A lone tryptophan, set in a strand between a histidine and an arginine, marks this site on a glutaredoxin from Sedimenticola. Beside it lie an acidic helix and a cysteine-bearing loop. The binder is an antibody Fv, numbered sequentially along each chain. All structures and outcomes here are computed, with each effect reflecting a model's assessment of the interface rather than a measurement.

Target sequence: MQIELFSSPGCGRCGETAALLEELVLDLDRADIHWRLVDVIEELDYAVALGVLATPAIAIGGRLVHTGAPGRRRLRELIEEAGDG

Starting binder: VH: EVQLLESGGGLVQPGGSLRLSCAASGFTFSSYQMNWVRQAPGKGLEWVSSIDGFRGTTYYADSLKGRFTISRDNSKNTLYLQMNSLRAEDTAVYYCARQGLLSLYIWGQGTLVTVSS VL: QSVLTQPPSASGTPGQRVTISCTGTSSDIDRYGAVSWYQQLPGTAPKLLIYGNNKRPSGVPNRFSGSKSGTSASLAISGLRSEDFADYYCGTLDIYSNRYVFGGGTRLEIK

Structure prediction before any mutation:
């Protein structure tokens, strides 16, 4: 499972979302979870293809699952739901 | 077990070149951003460069002024640092580090580069 | 260019609590999202000690704790032990440029 956090210059909530994601992924301690930061400017075609319209945005398994900064409970749910399906 | 092993350090004259390698094992190498960090004798840690696993996008500290090139070979689970136009101030232990999301979670033991006449 | 400032040294006696500060500009600490701390024992490679401002990786004792407030971060070590003699570095990733920065390091001495 690959989790991607989309960021851009001037994103006010990207830092806190990145910190929350790091905490949750390390806390889950699953060998099958991989994550990366995506700079929208450097990977614009990819971000557009996924439908990223604002940052932060989260894709799991190559599919956009959230736009905006999720709360801790919501982010955990998104990760756990993707692991089930 | 997750391991990183640097090699290729040694003694080189100013103006010379050297290529460092970092062999990775125990994890899916292509999924992680990889970093070089150096430490001059008696000094602190200095981030040098990183490269992501997805598209191979590279990032460099401004102090390098284009003299170093980071690369990776995902089929060999190996990270590289090509160092050109070496100067005495490049003398340091060079560490390979696997980046989590925001932190450098796994470190190698380092390889010493000495630039001296 | 981002700068993280740490005191060059700190000291304590066994059993005491010490803190090590890491101070940046408001954009450095707040913008980067999270501060990490690294321990470097004499003659060894650095090791991740704290991530996400205050979280411990598996295997790090709970006497190590981190905090962040505004432009400052702190590492606290309670119940100080002789094996805590090391250099300690704060670090953060600028998530917009993907460039990492370390503090200058703090040498902790145990008297």

Each set of swaps is made on the best binder so far, called the working design. Binder residues are labelled heavy-chain or light-chain.

## Design 1: heavy-chain L101I

The binder carrying L101I in CDR-H3 is predicted to match the working design, so leucine stays. Isoleucine keeps the contacts with target Ala18, Leu21, Glu22 and Trp35 but loses Arg36 and Leu37, while light-chain Tyr96 slips off target Cys11. Leucine's extra reach seems to add little.

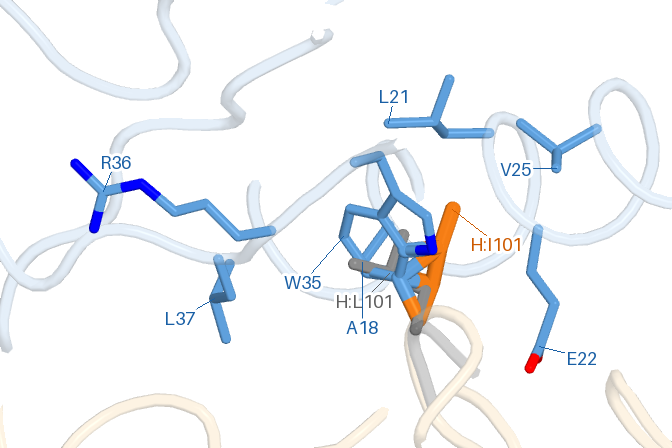
Heavy-chain L101I beside target Ala18, Leu21, Glu22 and Trp35, with the old side chain gray, the new one orange and target residues blue. These views use one predicted model apiece and draw its polar contacts as dashes; the text follows the consensus of the predictions, so the two can differ.

## Design 2: heavy-chain Y32W

Y32W in CDR-H1 is a predicted gain for binding and enters the working design. Tyrosine only grazes target Ile33 and His34, whereas tryptophan rests against target Trp35. The larger ring probably turns a glancing touch into useful aromatic packing.

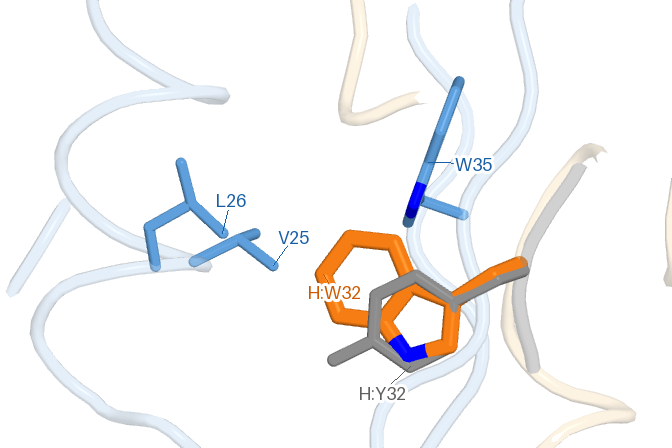
Heavy-chain Y32W near target Val25, Leu26 and Trp35, with the old binder laid onto the new pose.

## Design 3: light-chain L93M

Swap in L93M in CDR-L3 and the binder ends up weaker in the model, so leucine is kept. Leucine hardly meets target Leu37, while methionine lies against it. Added hydrophobic contact would ordinarily help, so the contacts do not explain this loss.

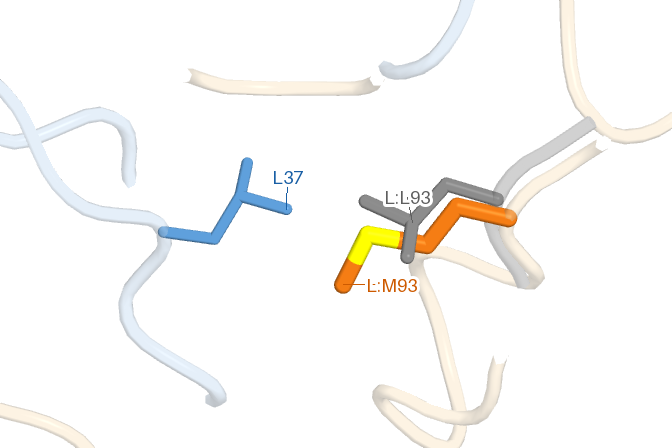
Light-chain L93M beside target Leu37.

## Design 4: light-chain Y32M

With Y32M in CDR-L1, binding is expected to stay level, and the swap is set aside. Tyrosine brushes target Gly15, and methionine makes no lasting contact. Elsewhere, heavy-chain Trp32 and Arg55 gain packing against target His34 and Glu43, while heavy-chain Ser31 loses its hydrogen bond to His34 and heavy-chain Phe54 leaves Gln2. These shifts may cancel.

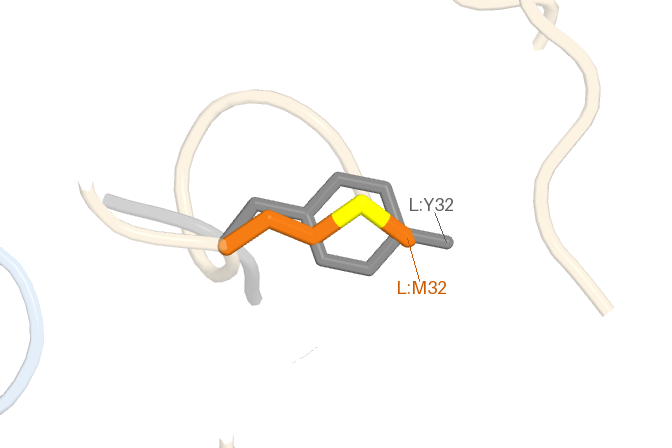
Light-chain Y32M, with no target residue close enough to be drawn.

## Design 5: heavy-chain R55G

The R55G binder, altered in CDR-H2, is predicted to underperform the working design and is dropped. Arginine forms a salt bridge with target Glu43 despite sitting near the positive target Arg36. Glycine does neither, suggesting that the bridge is worth more than relief from the repulsion.

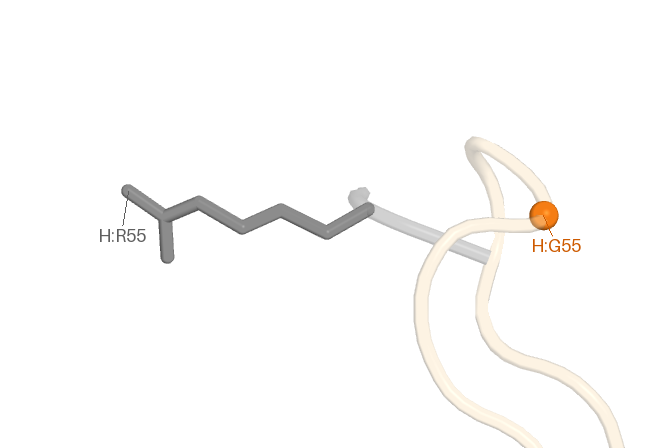
Heavy-chain R55G with the old binder laid onto the new pose and no target residue close enough to be drawn.

## Design 6: heavy-chain L102Y

L102Y in CDR-H3 is a large predicted loss and is discarded. Leucine nestles against target Ala18, Ala19 and Glu22, with a backbone hydrogen bond to Glu22. The tyrosine variant cannot be placed reliably on the target. Its ring may be too bulky for a spot so close to the helix.

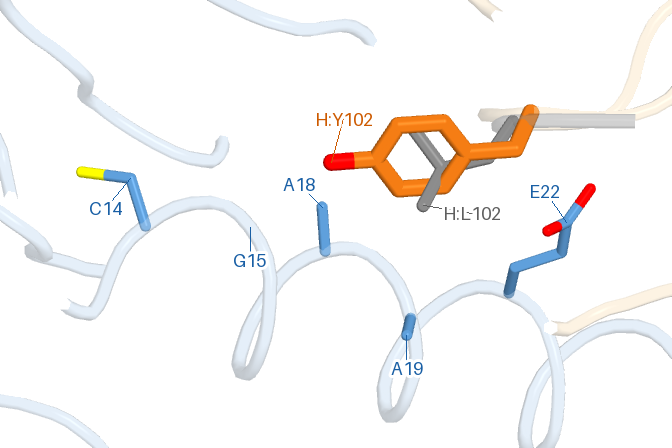
Heavy-chain L102Y beside target Cys14, Gly15, Ala18, Ala19 and Glu22.

## Design 7: light-chain A34P, K55R and Y96F

Swap in A34P, K55R and Y96F, one in each light-chain CDR, and the modelled binder ends up weaker, so none is kept. Proline gains packing against target Gly15 and Ala19. Arginine adds a salt bridge to target Glu23 but approaches the positive Arg72. Phenylalanine still meets target Ser8 and Pro9, yet lacks the hydroxyl that bonded to the Cys11 backbone. Heavy-chain Ser31 also loses its bond to His34, and heavy-chain Leu102 leaves Ala19. No single swap can be blamed.

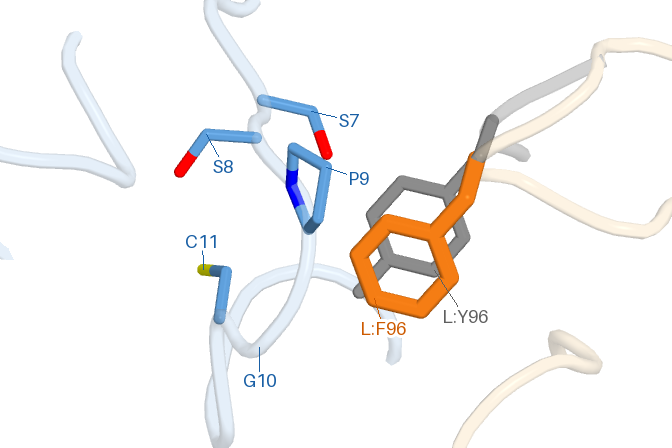
Light-chain Y96F beside the target stretch from Ser7 to Cys11.

## Design 8: heavy-chain R55Y

With R55Y in CDR-H2, binding is expected to fall sharply, and arginine stays. Tyrosine cannot replace the salt bridge to target Glu43, and the model finds no dependable binding arrangement. As with glycine, losing the charge probably hurts, and the rigid ring may add a poor fit.

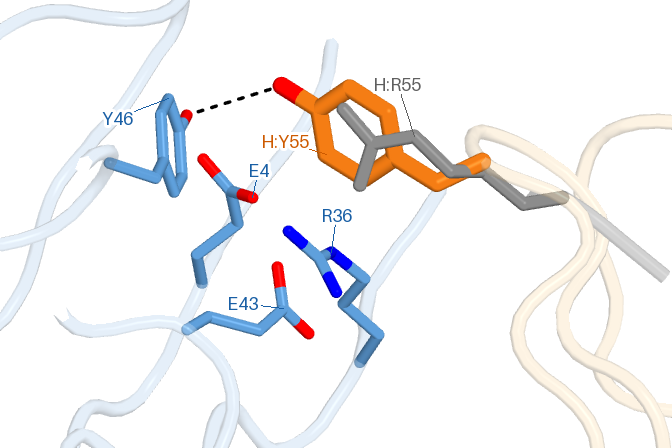
Heavy-chain R55Y near target Glu4, Arg36, Glu43 and Tyr46.

## Design 9: heavy-chain T28K

The binder with T28K in CDR-H1 is predicted to do about as well as the working design, which is unchanged. Threonine skims target Ala31, while the longer lysine reaches His34. A flexible side chain lying against this histidine seems to offer little net benefit.

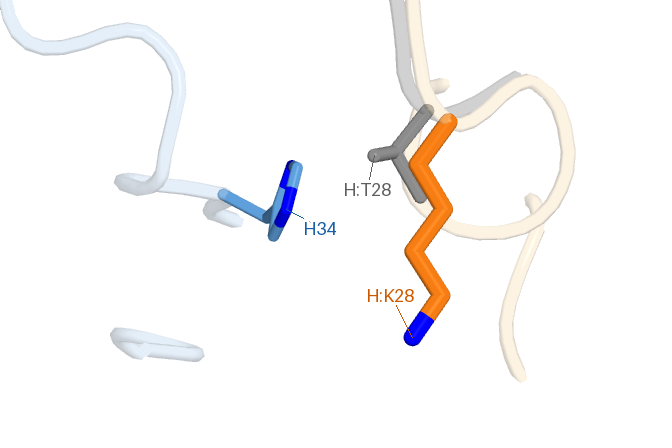
Heavy-chain T28K near target His34, with the old binder laid onto the new pose.

## Design 10: light-chain Y32N

Y32N in CDR-L1 makes little predicted difference and is not adopted. Asparagine, like tyrosine, only grazes target Gly15. As with methionine, heavy-chain Ser31 and Phe54 lose their respective links to target His34 and Gln2. Aromatic, aliphatic and polar residues all fare alike here, suggesting a peripheral position.

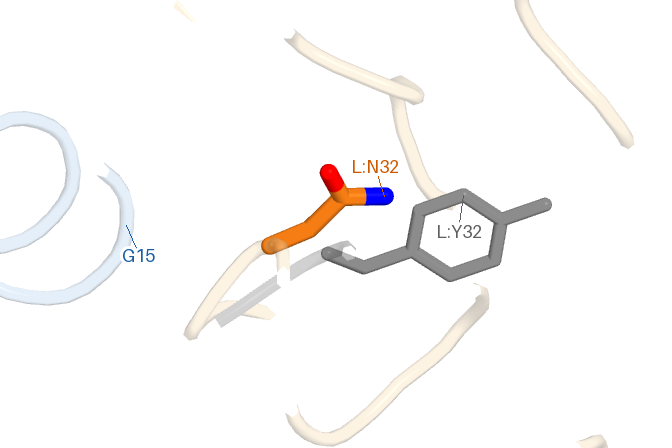
Light-chain Y32N near target Gly15.

## Design 11: heavy-chain Q33I and F54L, light-chain K55H

Swap in Q33I (CDR-H1), F54L (CDR-H2) and K55H (CDR-L2) and predicted binding weakens, so all are dropped. Neither glutamine nor isoleucine engages the target. Phenylalanine covers target Gln2 and Arg36, whereas leucine only skims Gln2. Histidine, shorter than lysine and mostly neutral, largely lets go of target Glu23. Either retreat could contribute.

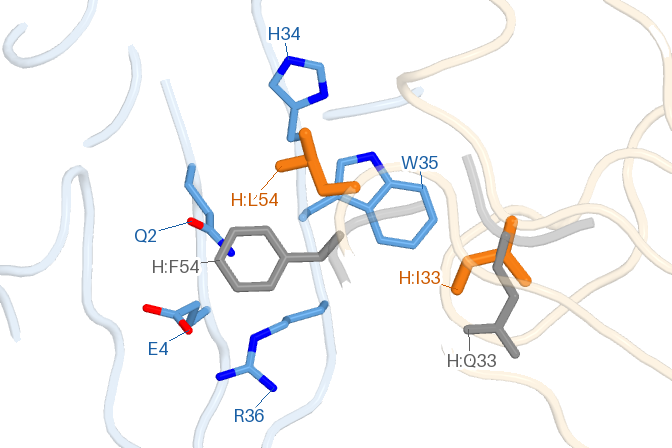
Heavy-chain F54L and Q33I near target Gln2, Glu4, His34, Trp35 and Arg36.

## Design 12: heavy-chain S103R, light-chain K55H and Y96M

With S103R (CDR-H3), K55H (CDR-L2) and Y96M (CDR-L3), binding is expected to decrease greatly, and the set is discarded. The original serine hydrogen-bonds to target Glu22, the lysine lies against Glu23, and the tyrosine holds the loop at Ser8, Pro9 and Cys11. The variant has no trustworthy pose, so the cause cannot be assigned, though disturbing helix and loop contacts together may be too much.

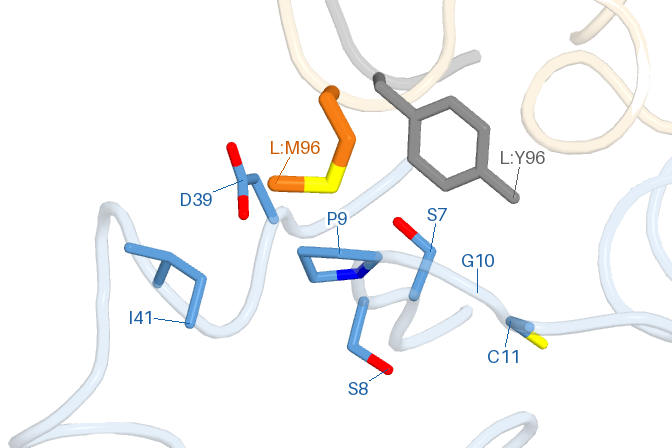
Light-chain Y96M near target Ser7 through Cys11, Asp39 and Ile41.

## Design 13: light-chain K55R, I95V and S97N

The binder with K55R in CDR-L2 and I95V and S97N in CDR-L3 is predicted to outperform the working design by a wide margin, and replaces it. Where lysine simply lay against target Glu23, arginine forms salt bridges with Glu23 and Asp27. Valine keeps isoleucine's contacts with target Cys14 and Leu37, adding Gly15 and a backbone hydrogen bond to Ser7. Asparagine brushes target Asp39, where serine had no stable partner.

Heavy-chain Trp32 moves from target Trp35 to His34, heavy-chain Asp52 and Arg55 settle against Arg36, and heavy-chain Ser103 gives up its bonds to Glu22. Better charge pairing and a closer CDR-L3 fit are plausible causes, but the credit belongs to the set, especially as K55R was also in the unsuccessful Design 7.

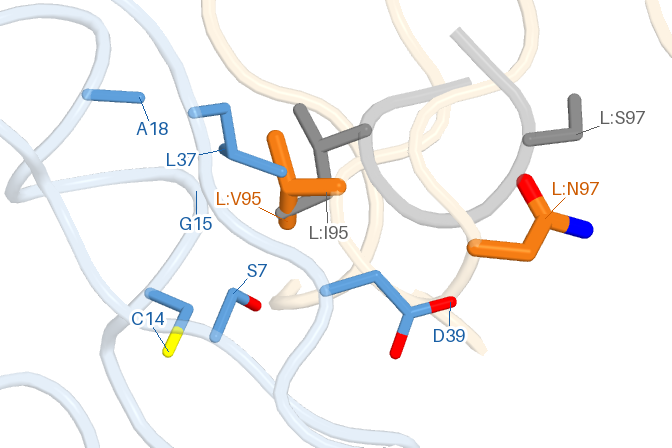
Light-chain I95V and S97N near target Ser7, Cys14, Gly15, Ala18, Leu37 and Asp39.

## Design 14: heavy-chain L101G

L101G in CDR-H3 is a predicted gain and is carried forward. Leucine spans target Ala18, Leu21, Glu22 and Trp35 through Leu37, while glycine only grazes Glu22 and Trp35. Elsewhere, heavy-chain Tyr59 gains a hydrogen bond to target Glu43, and light-chain Arg55 gains Leu26 but loses its Glu23 bridge. Heavy-chain Phe54 and Arg55 stop packing against Arg36. Removing bulk may let the binder settle better, which would also fit the lack of benefit from the equally large isoleucine.

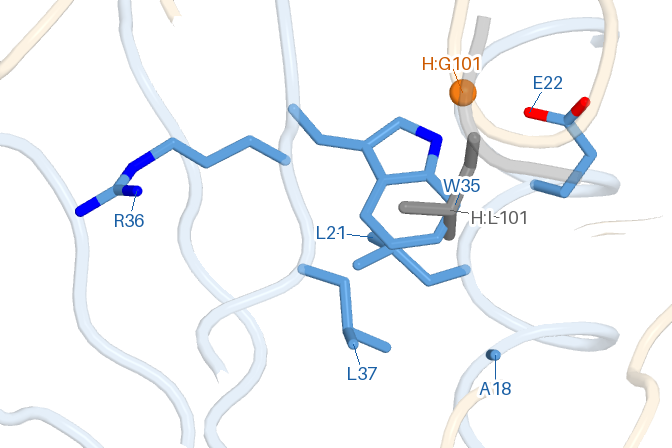
Heavy-chain L101G beside target Ala18, Leu21, Glu22, Trp35, Arg36 and Leu37.

## Design 15: heavy-chain Y59F

Swap in Y59F in CDR-H2 and the binder is modelled as weaker, so tyrosine remains. Both rings lie against target Asp39 and Glu42, but only tyrosine hydrogen-bonds to Glu43 and the Asp39 backbone. New contacts elsewhere, including a bridge from heavy-chain Arg55 to target Asp45, do not compensate. The hydroxyl appears to matter on this acidic patch.

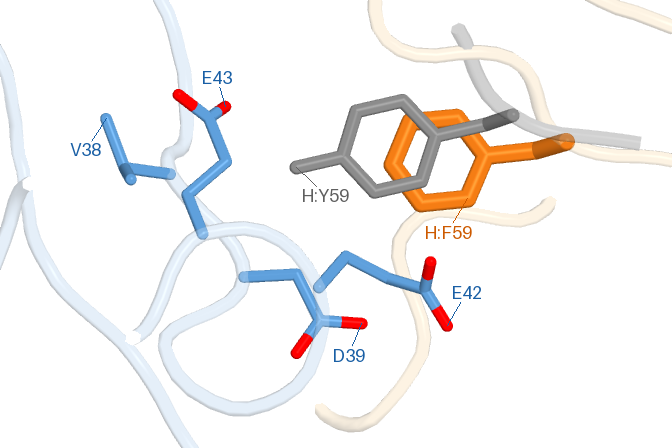
Heavy-chain Y59F beside target Val38, Asp39, Glu42 and Glu43.

## Design 16: heavy-chain G53S, R55K and G101L

With G53S and R55K in CDR-H2 and G101L in CDR-H3, binding is expected to drop steeply, and none is retained. Serine, like glycine, stays clear of the target. Lysine keeps the charge but loses arginine's hold on target Glu43 and Tyr46. Leucine regains packing against target Ala18, Glu22, Trp35 and Leu37, but the pose shifts, and heavy-chain Trp32, Asp52 and Phe54 lose contacts along the target's strands. Returning bulk and the lost bridge may both contribute.

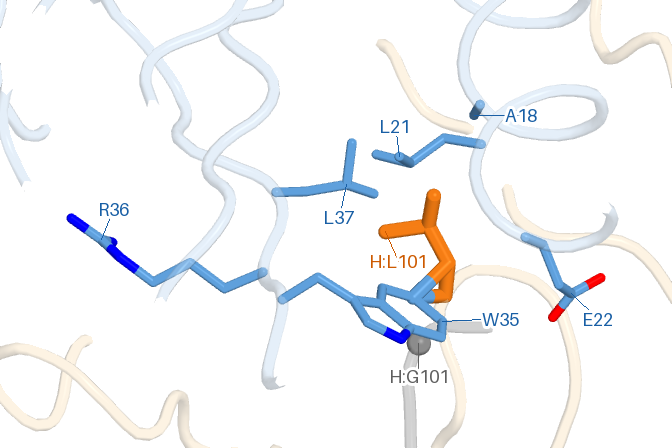
Heavy-chain G101L beside target Ala18, Leu21, Glu22, Trp35, Arg36 and Leu37.

## Design 17: light-chain N97Y

The binder carrying N97Y in CDR-L3 is predicted to match the working design, so asparagine stays. Tyrosine trades a faint touch on target Asp39 for packing against Pro9. Aromatic rings often suit proline, but this contact seems to add little.

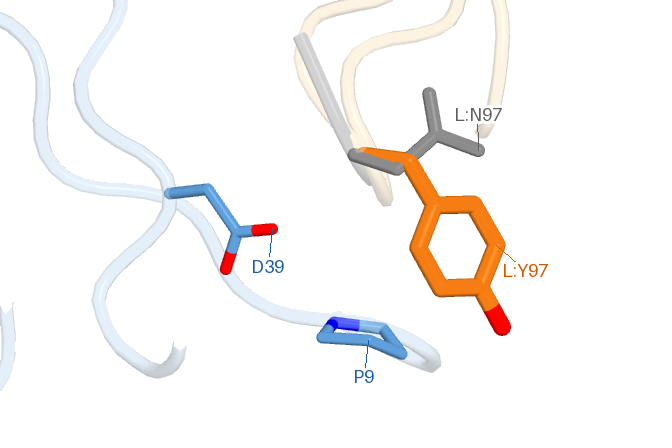
Light-chain N97Y near target Pro9 and Asp39.

## The overall best

Design 14 is the best, with heavy-chain Y32W and L101G and light-chain K55R, I95V and S97N. It is predicted to bind far better than the starting binder, through a confidently modelled interface.

Final binder: VH: EVQLLESGGGLVQPGGSLRLSCAASGFTFSSWQMNWVRQAPGKGLEWVSSIDGFRGTTYYADSLKGRFTISRDNSKNTLYLQMNSLRAEDTAVYYCARQGGLSLYIWGQGTLVTVSS VL: QSVLTQPPSASGTPGQRVTISCTGTSSDIDRYGAVSWYQQLPGTAPKLLIYGNNRRPSGVPNRFSGSKSGTSASLAISGLRSEDFADYYCGTLDVYNNRYVFGGGTRLEIK

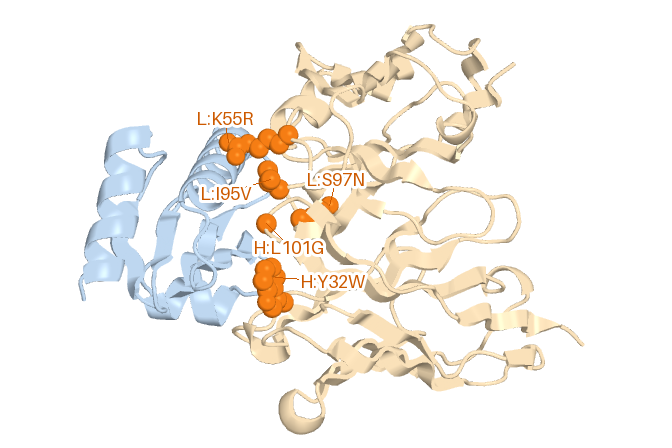
The whole final complex, with the target pale blue, the binder pale orange and side chains that differ from the start as orange spheres.

## What the target wants

At the acidic patch from target Asp39 to Glu43, the predictions favor heavy-chain Arg55 for its salt bridge and heavy-chain Tyr59 for its hydrogen bonds. Along the strands, they favor a large aromatic at heavy-chain position 32, ending beside target His34. Heavy-chain Phe54 covers target Gln2 and Glu4, and heavy-chain Asp52 pairs with Arg36.

Against the helix, they favor glycine at heavy-chain 101 and leucine at 102, whose backbone bonds to target Glu22. Light-chain Arg55 meets target Asp27, light-chain Val95 fits against Cys14 and Leu37, and light-chain Tyr96 covers the Pro9 loop, though these positions were only changed in combinations.

The predictions argue against removing the heavy-chain Arg55 charge or Tyr59 hydroxyl, and against tyrosine at heavy-chain 102 or methionine at light-chain 93. Heavy-chain 28 and light-chain 32 and 97 look tolerant, and extra contact alone is no assurance of better predicted binding.